A minibinder for a deazaflavin-dependent oxidoreductase

The surface covered by the binder ran from a helix near the target's N-terminus, across a proline-rich loop and the neighboring strands, to a helix farther along the chain. The target was a deazaflavin-dependent oxidoreductase (nitroreductase family) from Actinomycetes, possibly just one domain of it, and the binder was a two-helix protein of 64 residues. All structures and effects on binding described here were computed, and none was tested by experiment.

Target sequence: MPMPRAFRSLSRVLNPVVRPLAGRLPPLALVHHTGRRTGRAYSTPVMAFPTGAGWVIALAYGSDVQWLRNAEHAGGADLTRAGRRHRAAALRRVPAAEAAGLLPAWARAVMRLADVRDYLVLTPA

Starting binder: MSERERERYSIRDLRGFVIYLRLIAKALAESEDGESEEVQKMIRAALRLARIFNRALIRLIRSQ

A model of the two together, with the target as the first chain:
Amino acid sequence: MPMPRAFRSLSRVLNPVVRPLAGRLPPLALVHHTGRRTGRAYSTPVMAFPTGAGWVIALAYGSDVQWLRNAEHAGGADLTRAGRRHRAAALRRVPAAEAAGLLPAWARAVMRLADVRDYLVLTPA
Amino acid sequence: MSERERERYSIRDLRGFVIYLRLIAKALAESEDGESEEVQKMIRAALRLARIFNRALIRLIRSQ
């Protein structure tokens, strides 16, 4: 699936829908991170799925690389999911094959349809 | 997390995803570009996926 002008337009329409929901409507979540250069607090919507030990996050957009760099620099991040804020003290990039075993079957299907290849495992403090 | 707790979270998350797809389709239909063929295709795809995953949701609930 190409990522051209259509996806920029889609993002502009979707962001007002996604932001109010992200902390309240699973599988949406908010990652809380601090800018490496600015010191400012940011929150970024993601899809996060619970695992036995924490959460797996699908990295659908290249622009999400910024929040991940901030979280890696800080040695962790917070995650708000289903109205509850959690401290995630460890972050590990995982290949899609490992992530597939962590996702429910329906979520695995969604991620394949969207061609999501990059995943992150978060483990609580 | 127990397998039963994980299954409940999976049901809740699938329900949330179906709701999300429906809200996206509504937002696209109401957008400035909502009449365009490209956006109309996105709306139809979102609603088709919502139907598929809602059926999966119902089956998952019934299998409890």
């Amino acid at each position: 699936m190409p990522m051209p002008r259509a996806f920029r337009s889609l993002s502009r329409v979707l962001n007002p829908v996604v932001r109010p929901l992200a902390g309240r409507l699973p599988p949406l979540a908010l990652v809380h991170h601090t800018g490496r250069r600015t010191g400012r607090a940011y929150s970024t919507p993601v899809m996060a799925f619970p695992t036995g030990a924490g959460w797996v996050i699908a990295l659908a957009y290249g622009s999400d690389v910024q929040w991940l760099r901030n979280a890696e620099h800080a040695g962790g991040a917070d995650l708000t999911r289903a109205g509850r804020r959690h401290r995630a003290a460890a972050l590990r990039r995982v290949p899609a094959a490992e992530a597939a075993g962590l996702l429910p079957a329906w979520a695995r299907a969604v991620m394949r349809l969207a061609d999501v290849r990059d995943y992150l495992v978060l483990t609580p403090a | 997390m127990s397998e039963r707790e994980r299954e409940r979270y999976s049901i809740r998350d699938l329900r949330g995803f179906v709701i999300y797809l429906r809200l996206i389709a509504k937002a696209l239909a109401e957008s400035e570009d909502g009449e365009s063929e490209e956006v109309q295709k996105m709306i139809r795809a979102a609603l088709r996926l919502a139907r598929i995953f809602n059926r999966a949701l119902i089956r998952l609930i019934r299998s409890q």

Each variant was made from the best design so far and compared with it. Substitutions always refer to the binder.

1. Combining p.Leu14Met, p.Leu23Lys, p.Ser31Thr and p.Phe53Tyr was predicted to weaken binding greatly. Binder Leu14 and Phe53 had rested against target Trp106, with Phe53 also reaching Val110. Binder Ser31 had met target Val13, while binder Leu23 only grazed the surface. The variant could not be placed reliably, so no substitution could be singled out.

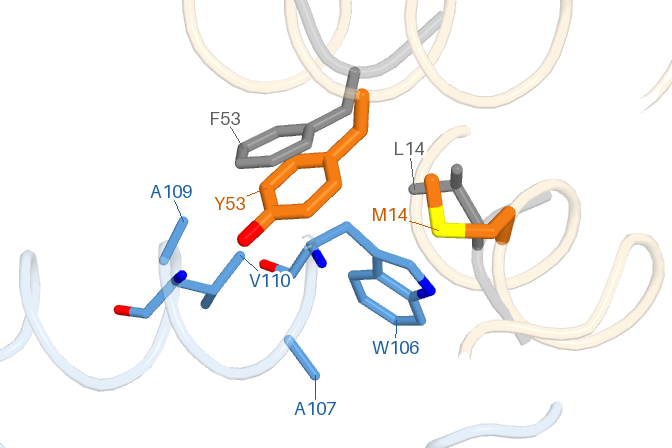
p.Phe53Tyr and p.Leu14Met, overlaid on the earlier pose near target Trp106, Ala109 and Val110, with old side chains gray, new ones orange and target residues blue. Here and below, any dashes link polar atoms that lie close in one sampled model; the text follows the consensus of the predictions, so the two can differ.

2. With p.Met1Ile, p.Leu14Ala, p.Leu23Phe and p.Glu38His, computed binding fell sharply. The substitutions put a branched side chain where binder Met1 had met target Pro50, shortened the one facing target Trp106, and added rings at two peripheral positions. No dependable pose emerged to show which mattered.

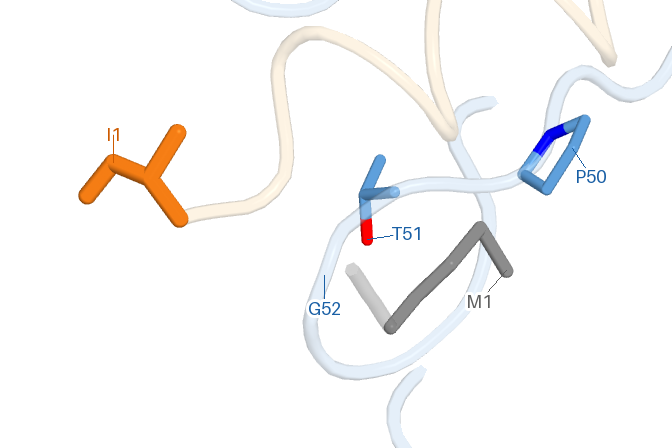
p.Met1Ile, overlaid on the earlier pose beside target Pro50, Thr51 and Gly52.

3. The set p.Phe17Tyr, p.Leu28Arg and p.Glu38Tyr brought a large drop in computed binding. Binder Phe17 had sat among target Pro27, Met47, Trp106 and Val110, and binder Leu28 against target Leu10. A hydroxyl or a charge could plausibly be costly in such nonpolar surroundings, but the variant's position was too uncertain to tell.

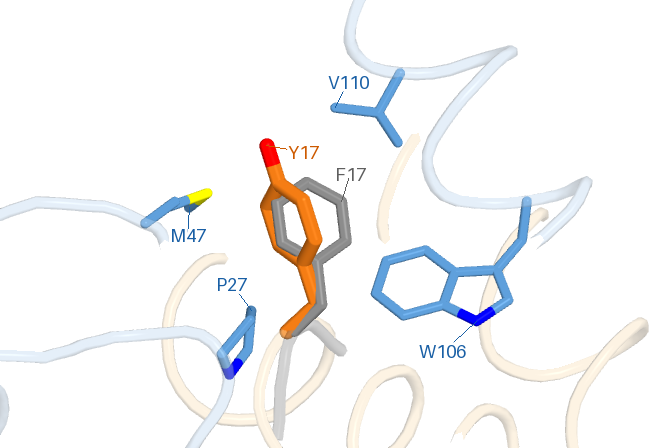
p.Phe17Tyr, overlaid on the earlier pose among target Pro27, Met47, Trp106 and Val110.

4. On its own, p.Leu14Tyr was predicted to weaken binding severely. The binder's leucine had leaned on target Trp106, and with tyrosine there the complex no longer had a well-defined arrangement. A larger, stiffer side chain may have been hard to fit beside the indole ring.

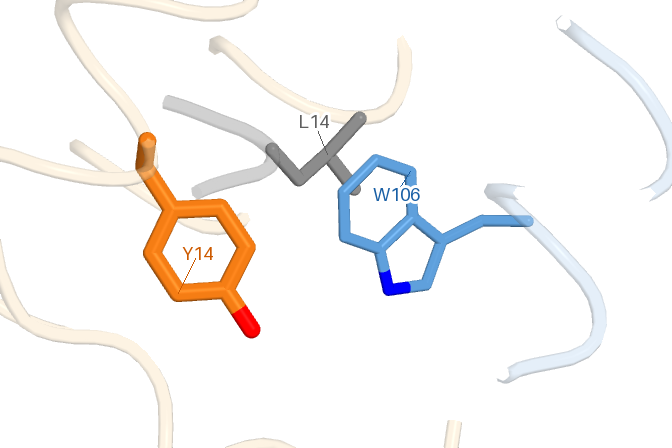
p.Leu14Tyr beside target Trp106.

5. For p.Asp13Ser, p.Leu14Val and p.Tyr20Ile together, computed binding went far down. Serine removed the charge through which binder Asp13 had paired with target Arg81. The other substitutions reduced side chains that had touched target Trp106 and the patch of target Val18, Leu28 and Met47. The lost salt bridge was a reasonable suspect, though no reliable pose supported that guess.

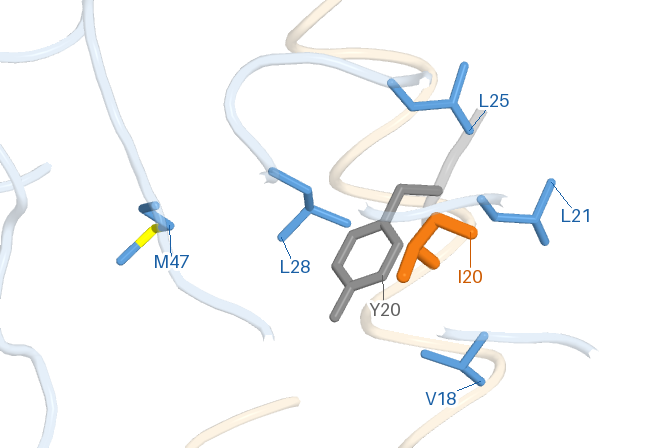
p.Tyr20Ile near target Val18, Leu21, Leu25, Leu28 and Met47.

6. A variant carrying p.Asp13Tyr, p.Gly16Phe, p.Ile24Val and p.Ser31Trp was predicted to bind much more weakly. It gave up the acid facing target Arg81 and added a ring where binder Gly16 had skimmed target Leu25, Pro26 and Pro27. It also altered the side chains meeting target Leu14 and Val13. Lost charge or crowding could have been responsible, and the binder's placement remained unresolved.

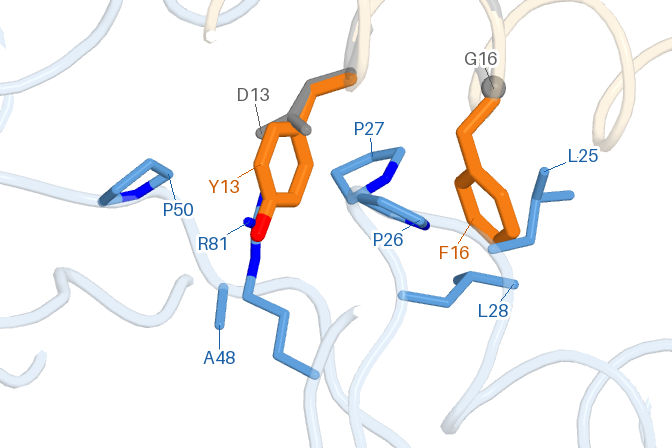
p.Asp13Tyr and p.Gly16Phe, overlaid on the earlier pose near target Leu25, Pro26, Pro27 and Arg81.

7. Introducing p.Leu14Phe, p.Gly16Arg, p.Glu38Leu and p.Leu49Pro cut computed binding steeply, leaving no trustworthy pose. Bulkier residues replaced those beside target Trp106 and the Leu25 to Pro27 loop. Binder Leu49 had only brushed target Leu113, but it lay within the second helix, where proline would interrupt backbone hydrogen bonding. Any of these might have contributed.

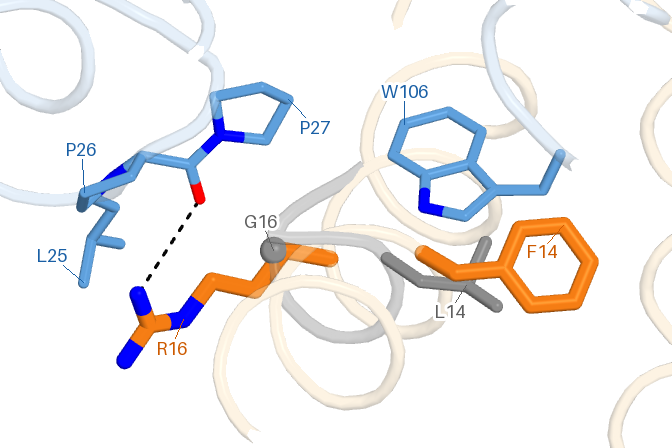
p.Gly16Arg and p.Leu14Phe near target Leu25, Pro26, Pro27 and Trp106.

8. Together, p.Met1Phe, p.Arg12Leu, p.Asp13Glu and p.Phe17Asn were predicted to weaken binding drastically. Replacing binder Arg12 removed a like charge near target Arg81, and glutamate kept the acid at position 13, though with a longer reach. Asparagine, however, put a small polar group in the hydrophobic site of binder Phe17. With no credible docking arrangement, these effects could not be separated.

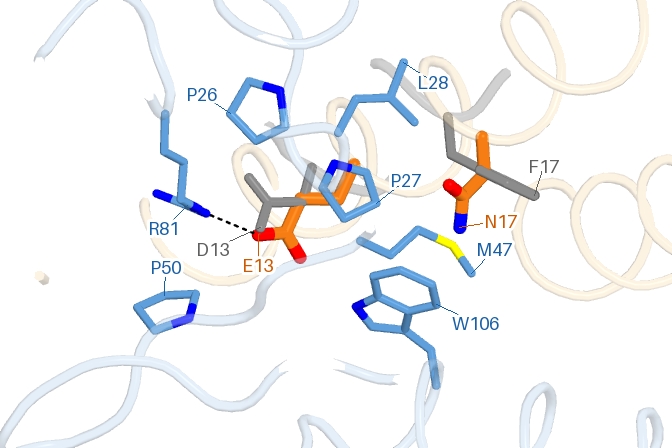
p.Asp13Glu and p.Phe17Asn near target Pro27, Met47, Arg81 and Trp106.

9. When p.Ile24Gln, p.Ala27Leu, p.Met42Pro and p.Phe53Gln were combined, computed binding went down by a wide margin. Polar amides replaced the hydrophobic groups against target Leu14, Trp106 and Val110, and leucine added bulk near target Val13 and Val17. Proline, replacing a methionine that had touched target Ala6, may also have distorted the second helix. The model found no convincing pose.

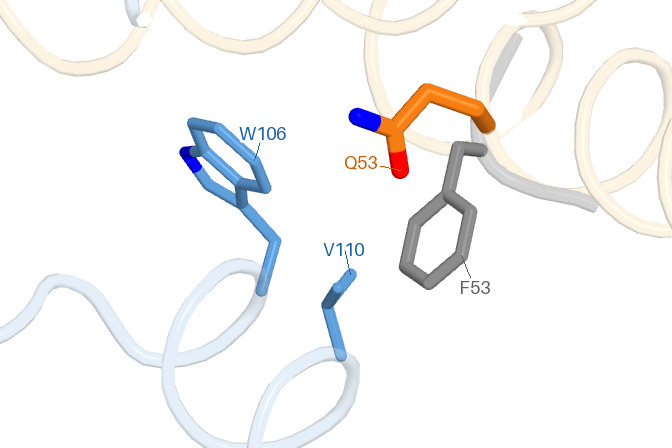
p.Phe53Gln, overlaid on the earlier pose beside target Trp106 and Val110.

10. The single substitution p.Phe17Tyr was predicted to weaken binding greatly. One added hydroxyl was enough to leave the binder without a reliable placement. The site formed by target Pro27, Met47, Trp106 and Val110 probably lacked room or a hydrogen-bond partner for it. This substitution alone could have accounted for the result of variant 3.

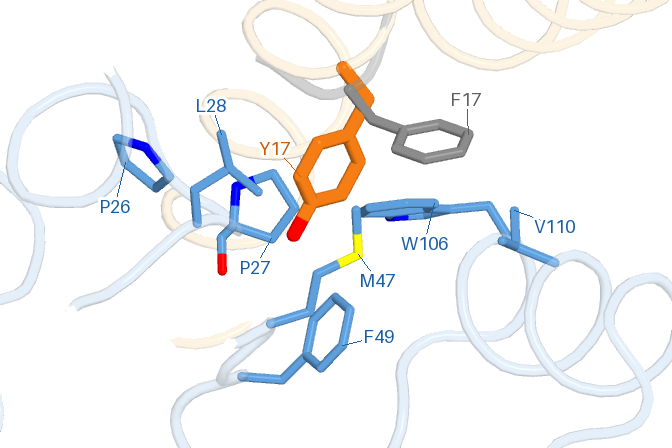
p.Phe17Tyr, overlaid on the earlier pose among target Pro27, Leu28, Met47, Phe49, Trp106 and Val110.

11. With p.Leu28Trp alone, computed binding dropped sharply. The binder's leucine had fitted against target Leu10, whereas the tryptophan variant had no settled position. Since both residues are hydrophobic, size and shape seemed the likelier problem against this target helix.

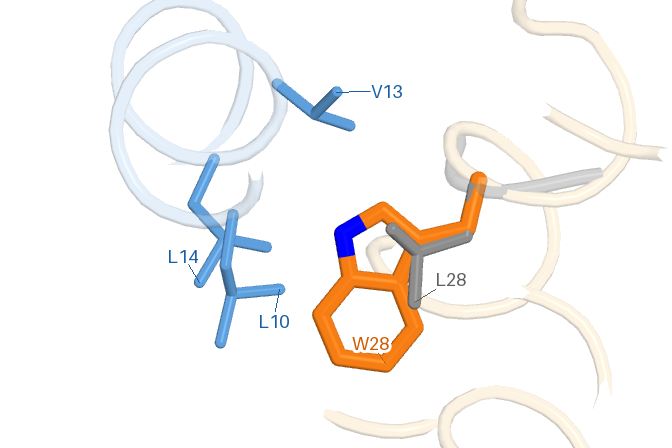
p.Leu28Trp, overlaid on the earlier pose near target Leu10, Val13 and Leu14.

12. The substitution p.Ala56His was predicted to strengthen binding, and this variant became the best design so far. Alanine had made no lasting contact, but histidine reached target Trp106, where its flat ring probably supplied useful packing. Elsewhere, binder Glu3 gained a hydrogen bond to the backbone of target Ala105 and a salt bridge with target Arg108. Binder Arg6 met target Leu103, while binder Met1 left target Pro50.

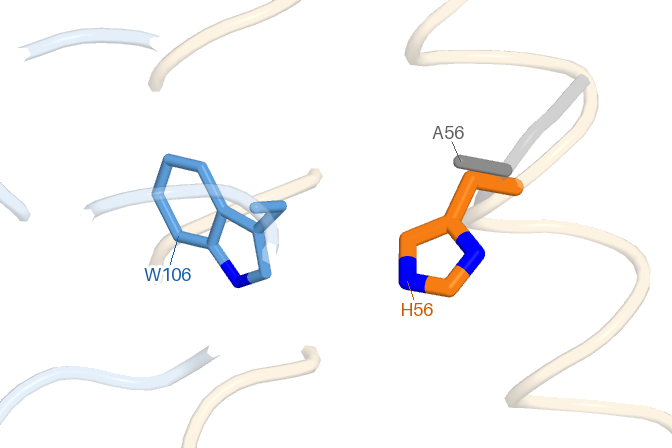
p.Ala56His beside target Trp106.

13. With p.Ser10Ala, p.Tyr20Leu and p.Phe53Ala, computed binding went up, and all three were carried forward alongside His56. Binder Ala10 lost the serine's hydrogen bond to target Trp106 and its packing on target Pro104. Binder Leu20 kept target Leu28 but released Val18 and Met47, and binder Ala53 no longer reached target Trp106 or Val110. Binder Met1 returned to target Pro50 and binder Tyr9 gained target Trp55, while the recent contacts of binder Glu3 and Arg6 disappeared. Smaller side chains may have let the helices settle better, but the contacts did not clearly explain the gain.

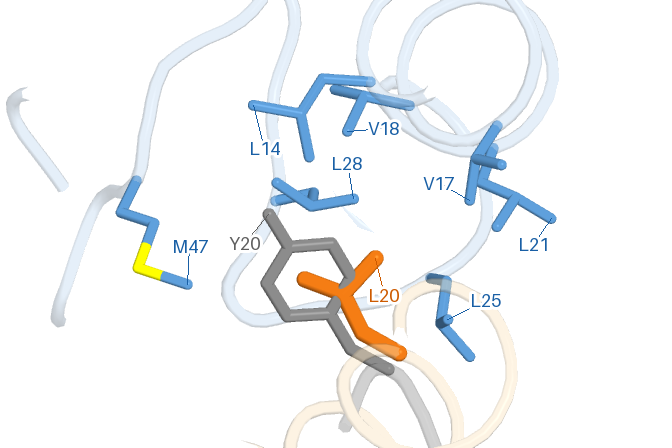
p.Tyr20Leu near target Val18, Leu21, Leu25, Leu28 and Met47.

14. By itself, p.Ala27Lys was predicted to weaken binding severely. The binder's alanine had only grazed target Val13 and Val17, yet lysine left the pose in doubt. A long, charged side chain was probably ill suited to a close approach to these valines. A light contact evidently did not guarantee spare room.

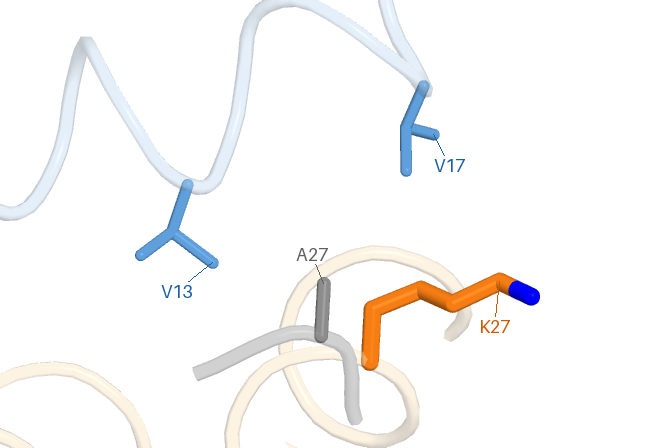
p.Ala27Lys beside target Val13 and Val17.

15. After p.Asp13Asn, computed binding fell steeply. Binder Asp13 had touched target Pro27 and Trp106 and formed a salt bridge with target Arg81. Asparagine is nearly the same shape but neutral, and the variant could not be positioned with any assurance. This pointed to the negative charge as the important feature.

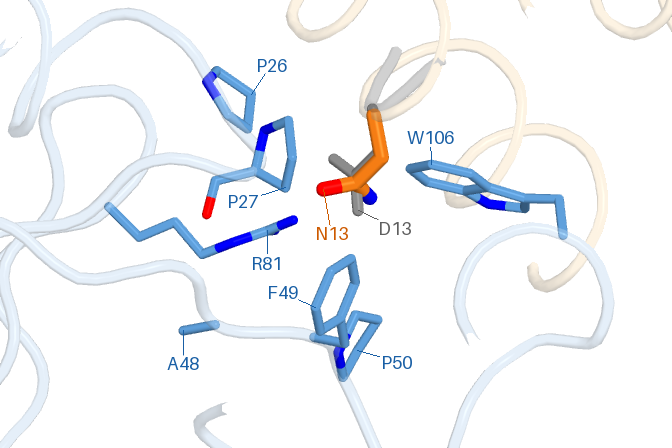
p.Asp13Asn, overlaid on the earlier pose near target Pro27, Pro50, Arg81 and Trp106.

16. The substitution p.Ser2Thr left computed binding essentially unchanged and was not kept. Neither residue made a persistent contact from the binder's N-terminal loop, so the extra methyl group presumably had little to act on.

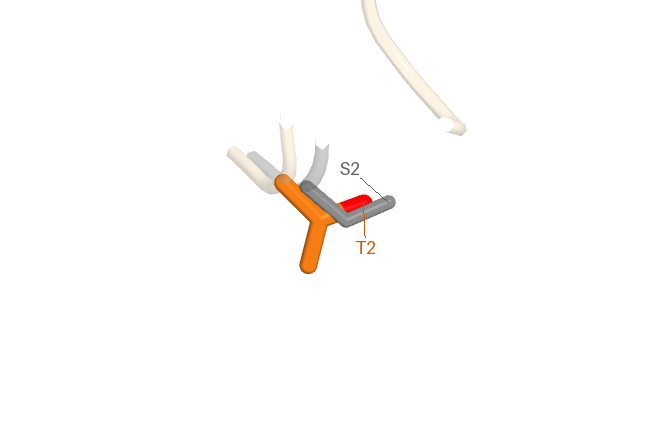
p.Ser2Thr, with no target residue close enough to be drawn.

17. A variant with p.Ala27Lys, p.Lys41Arg and p.Ile52Val was predicted to bind far more weakly, and it had no dependable pose. The substitutions at binder positions 41 and 52 were conservative and affected residues then without stable target contacts. The lysine facing target Val13 and Val17 was the likely cause, given its effect in variant 14.

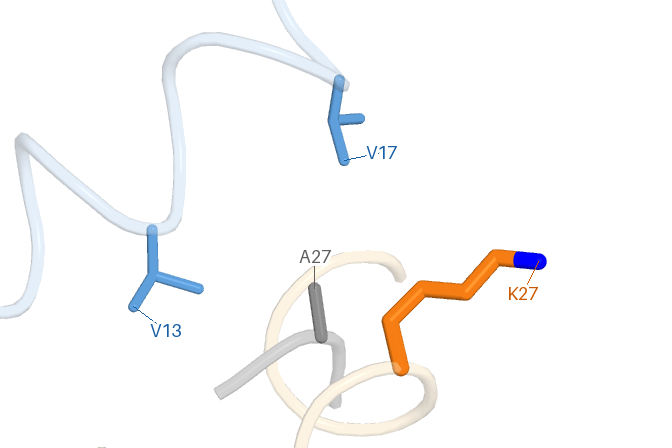
p.Ala27Lys near target Val13 and Val17.

18. The combination of p.Met1Ile, p.Ile24Val and p.Val39Leu lowered computed binding greatly. Binder Ile1 kept target Thr51, lost Pro50 and made a backbone-to-backbone hydrogen bond with Gly52. Binder Val24 still met target Leu14, and binder Leu39 skimmed target Ala6 instead of Ser9. Binder Ala10 gained packing on target Pro104 and a backbone hydrogen bond to Trp106. However, binder Tyr9, Arg12 and Asp13 lost their packing on target Trp55, Pro26 and Trp106, respectively. This mixed exchange did not readily explain so large a drop.

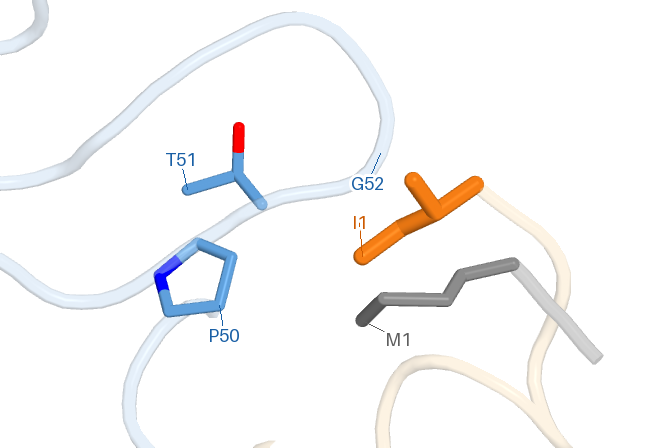
p.Met1Ile beside target Pro50, Thr51 and Gly52.

19. Together, p.Glu7Lys, p.Tyr9Trp, p.Leu14Gly and p.Asn54Arg were predicted to strengthen binding, and all four were kept. Binder Trp9 retained target Pro50 and Arg81 and traded Trp55 for Pro26 and Ala82, its broad ring plausibly suiting the proline surfaces. Binder Gly14 only brushed target Trp106, and binder Asp13 stopped packing on it. Binder Ala10, meanwhile, gained a backbone hydrogen bond to that tryptophan and packing on target Pro104. Binder Leu28 also exchanged target Val13 for target Leu14, while binder Lys7 and Arg54 stayed clear of the interface. No substitution could take sole credit, but leucine at binder position 14 was dispensable in this setting.

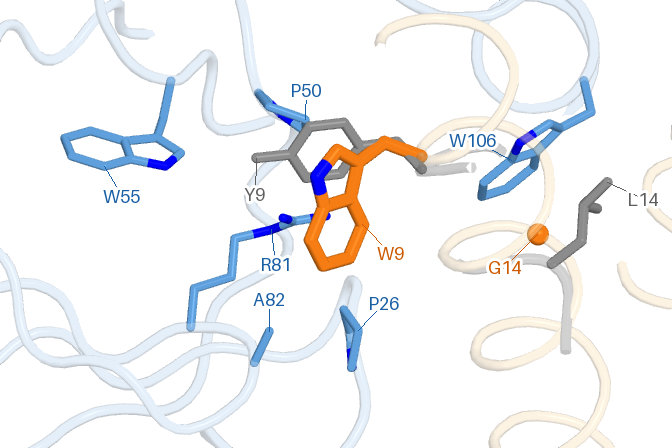
p.Tyr9Trp and p.Leu14Gly near target Pro26, Pro50, Trp55, Arg81, Ala82 and Trp106.

Variant 19 was the best design overall, with a well-defined modeled interface and much stronger predicted binding than the start. It carried p.Glu7Lys, p.Tyr9Trp, p.Ser10Ala, p.Leu14Gly, p.Tyr20Leu, p.Phe53Ala, p.Asn54Arg and p.Ala56His.

Final binder: MSERERKRWAIRDGRGFVILLRLIAKALAESEDGESEEVQKMIRAALRLARIARRHLIRLIRSQ

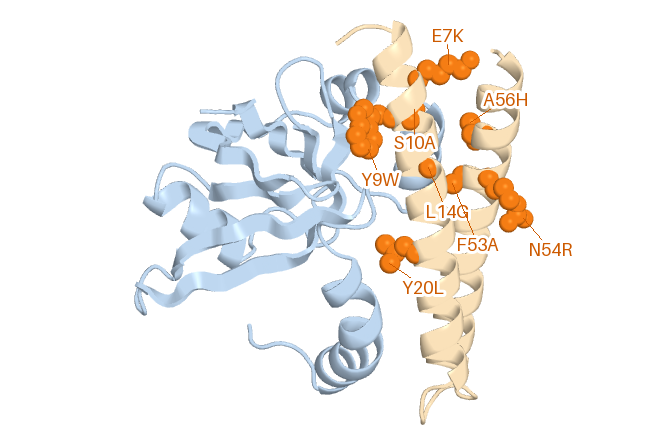
The whole final complex, with the target pale blue, the binder pale orange and the side chains that differ from the start shown as orange spheres.

For this target, the predictions favored a mostly hydrophobic interface with a well-placed acid. The clearest preferences were phenylalanine at binder position 17, among target Pro27, Met47, Trp106 and Val110, aspartate at 13, facing target Arg81, and histidine at 56, against target Trp106. Along the first helix, aliphatic residues at binder positions 19, 20, 24 and 28 covered target Leu25, Leu28 and Leu14. From the second helix, binder Arg48, Leu49, Ile52 and Leu57 lined the target helix running from Trp106 to Leu113. Tryptophan at binder position 9, leucine at 20 and small residues at 10, 14 and 53 were also favored, though only as parts of combinations.

The predictions argued against adding a hydroxyl at binder position 17, neutralizing position 13, or placing tyrosine at 14, lysine at 27 or tryptophan at 28. Proline within the second helix also looked unwise, although it was never tried alone.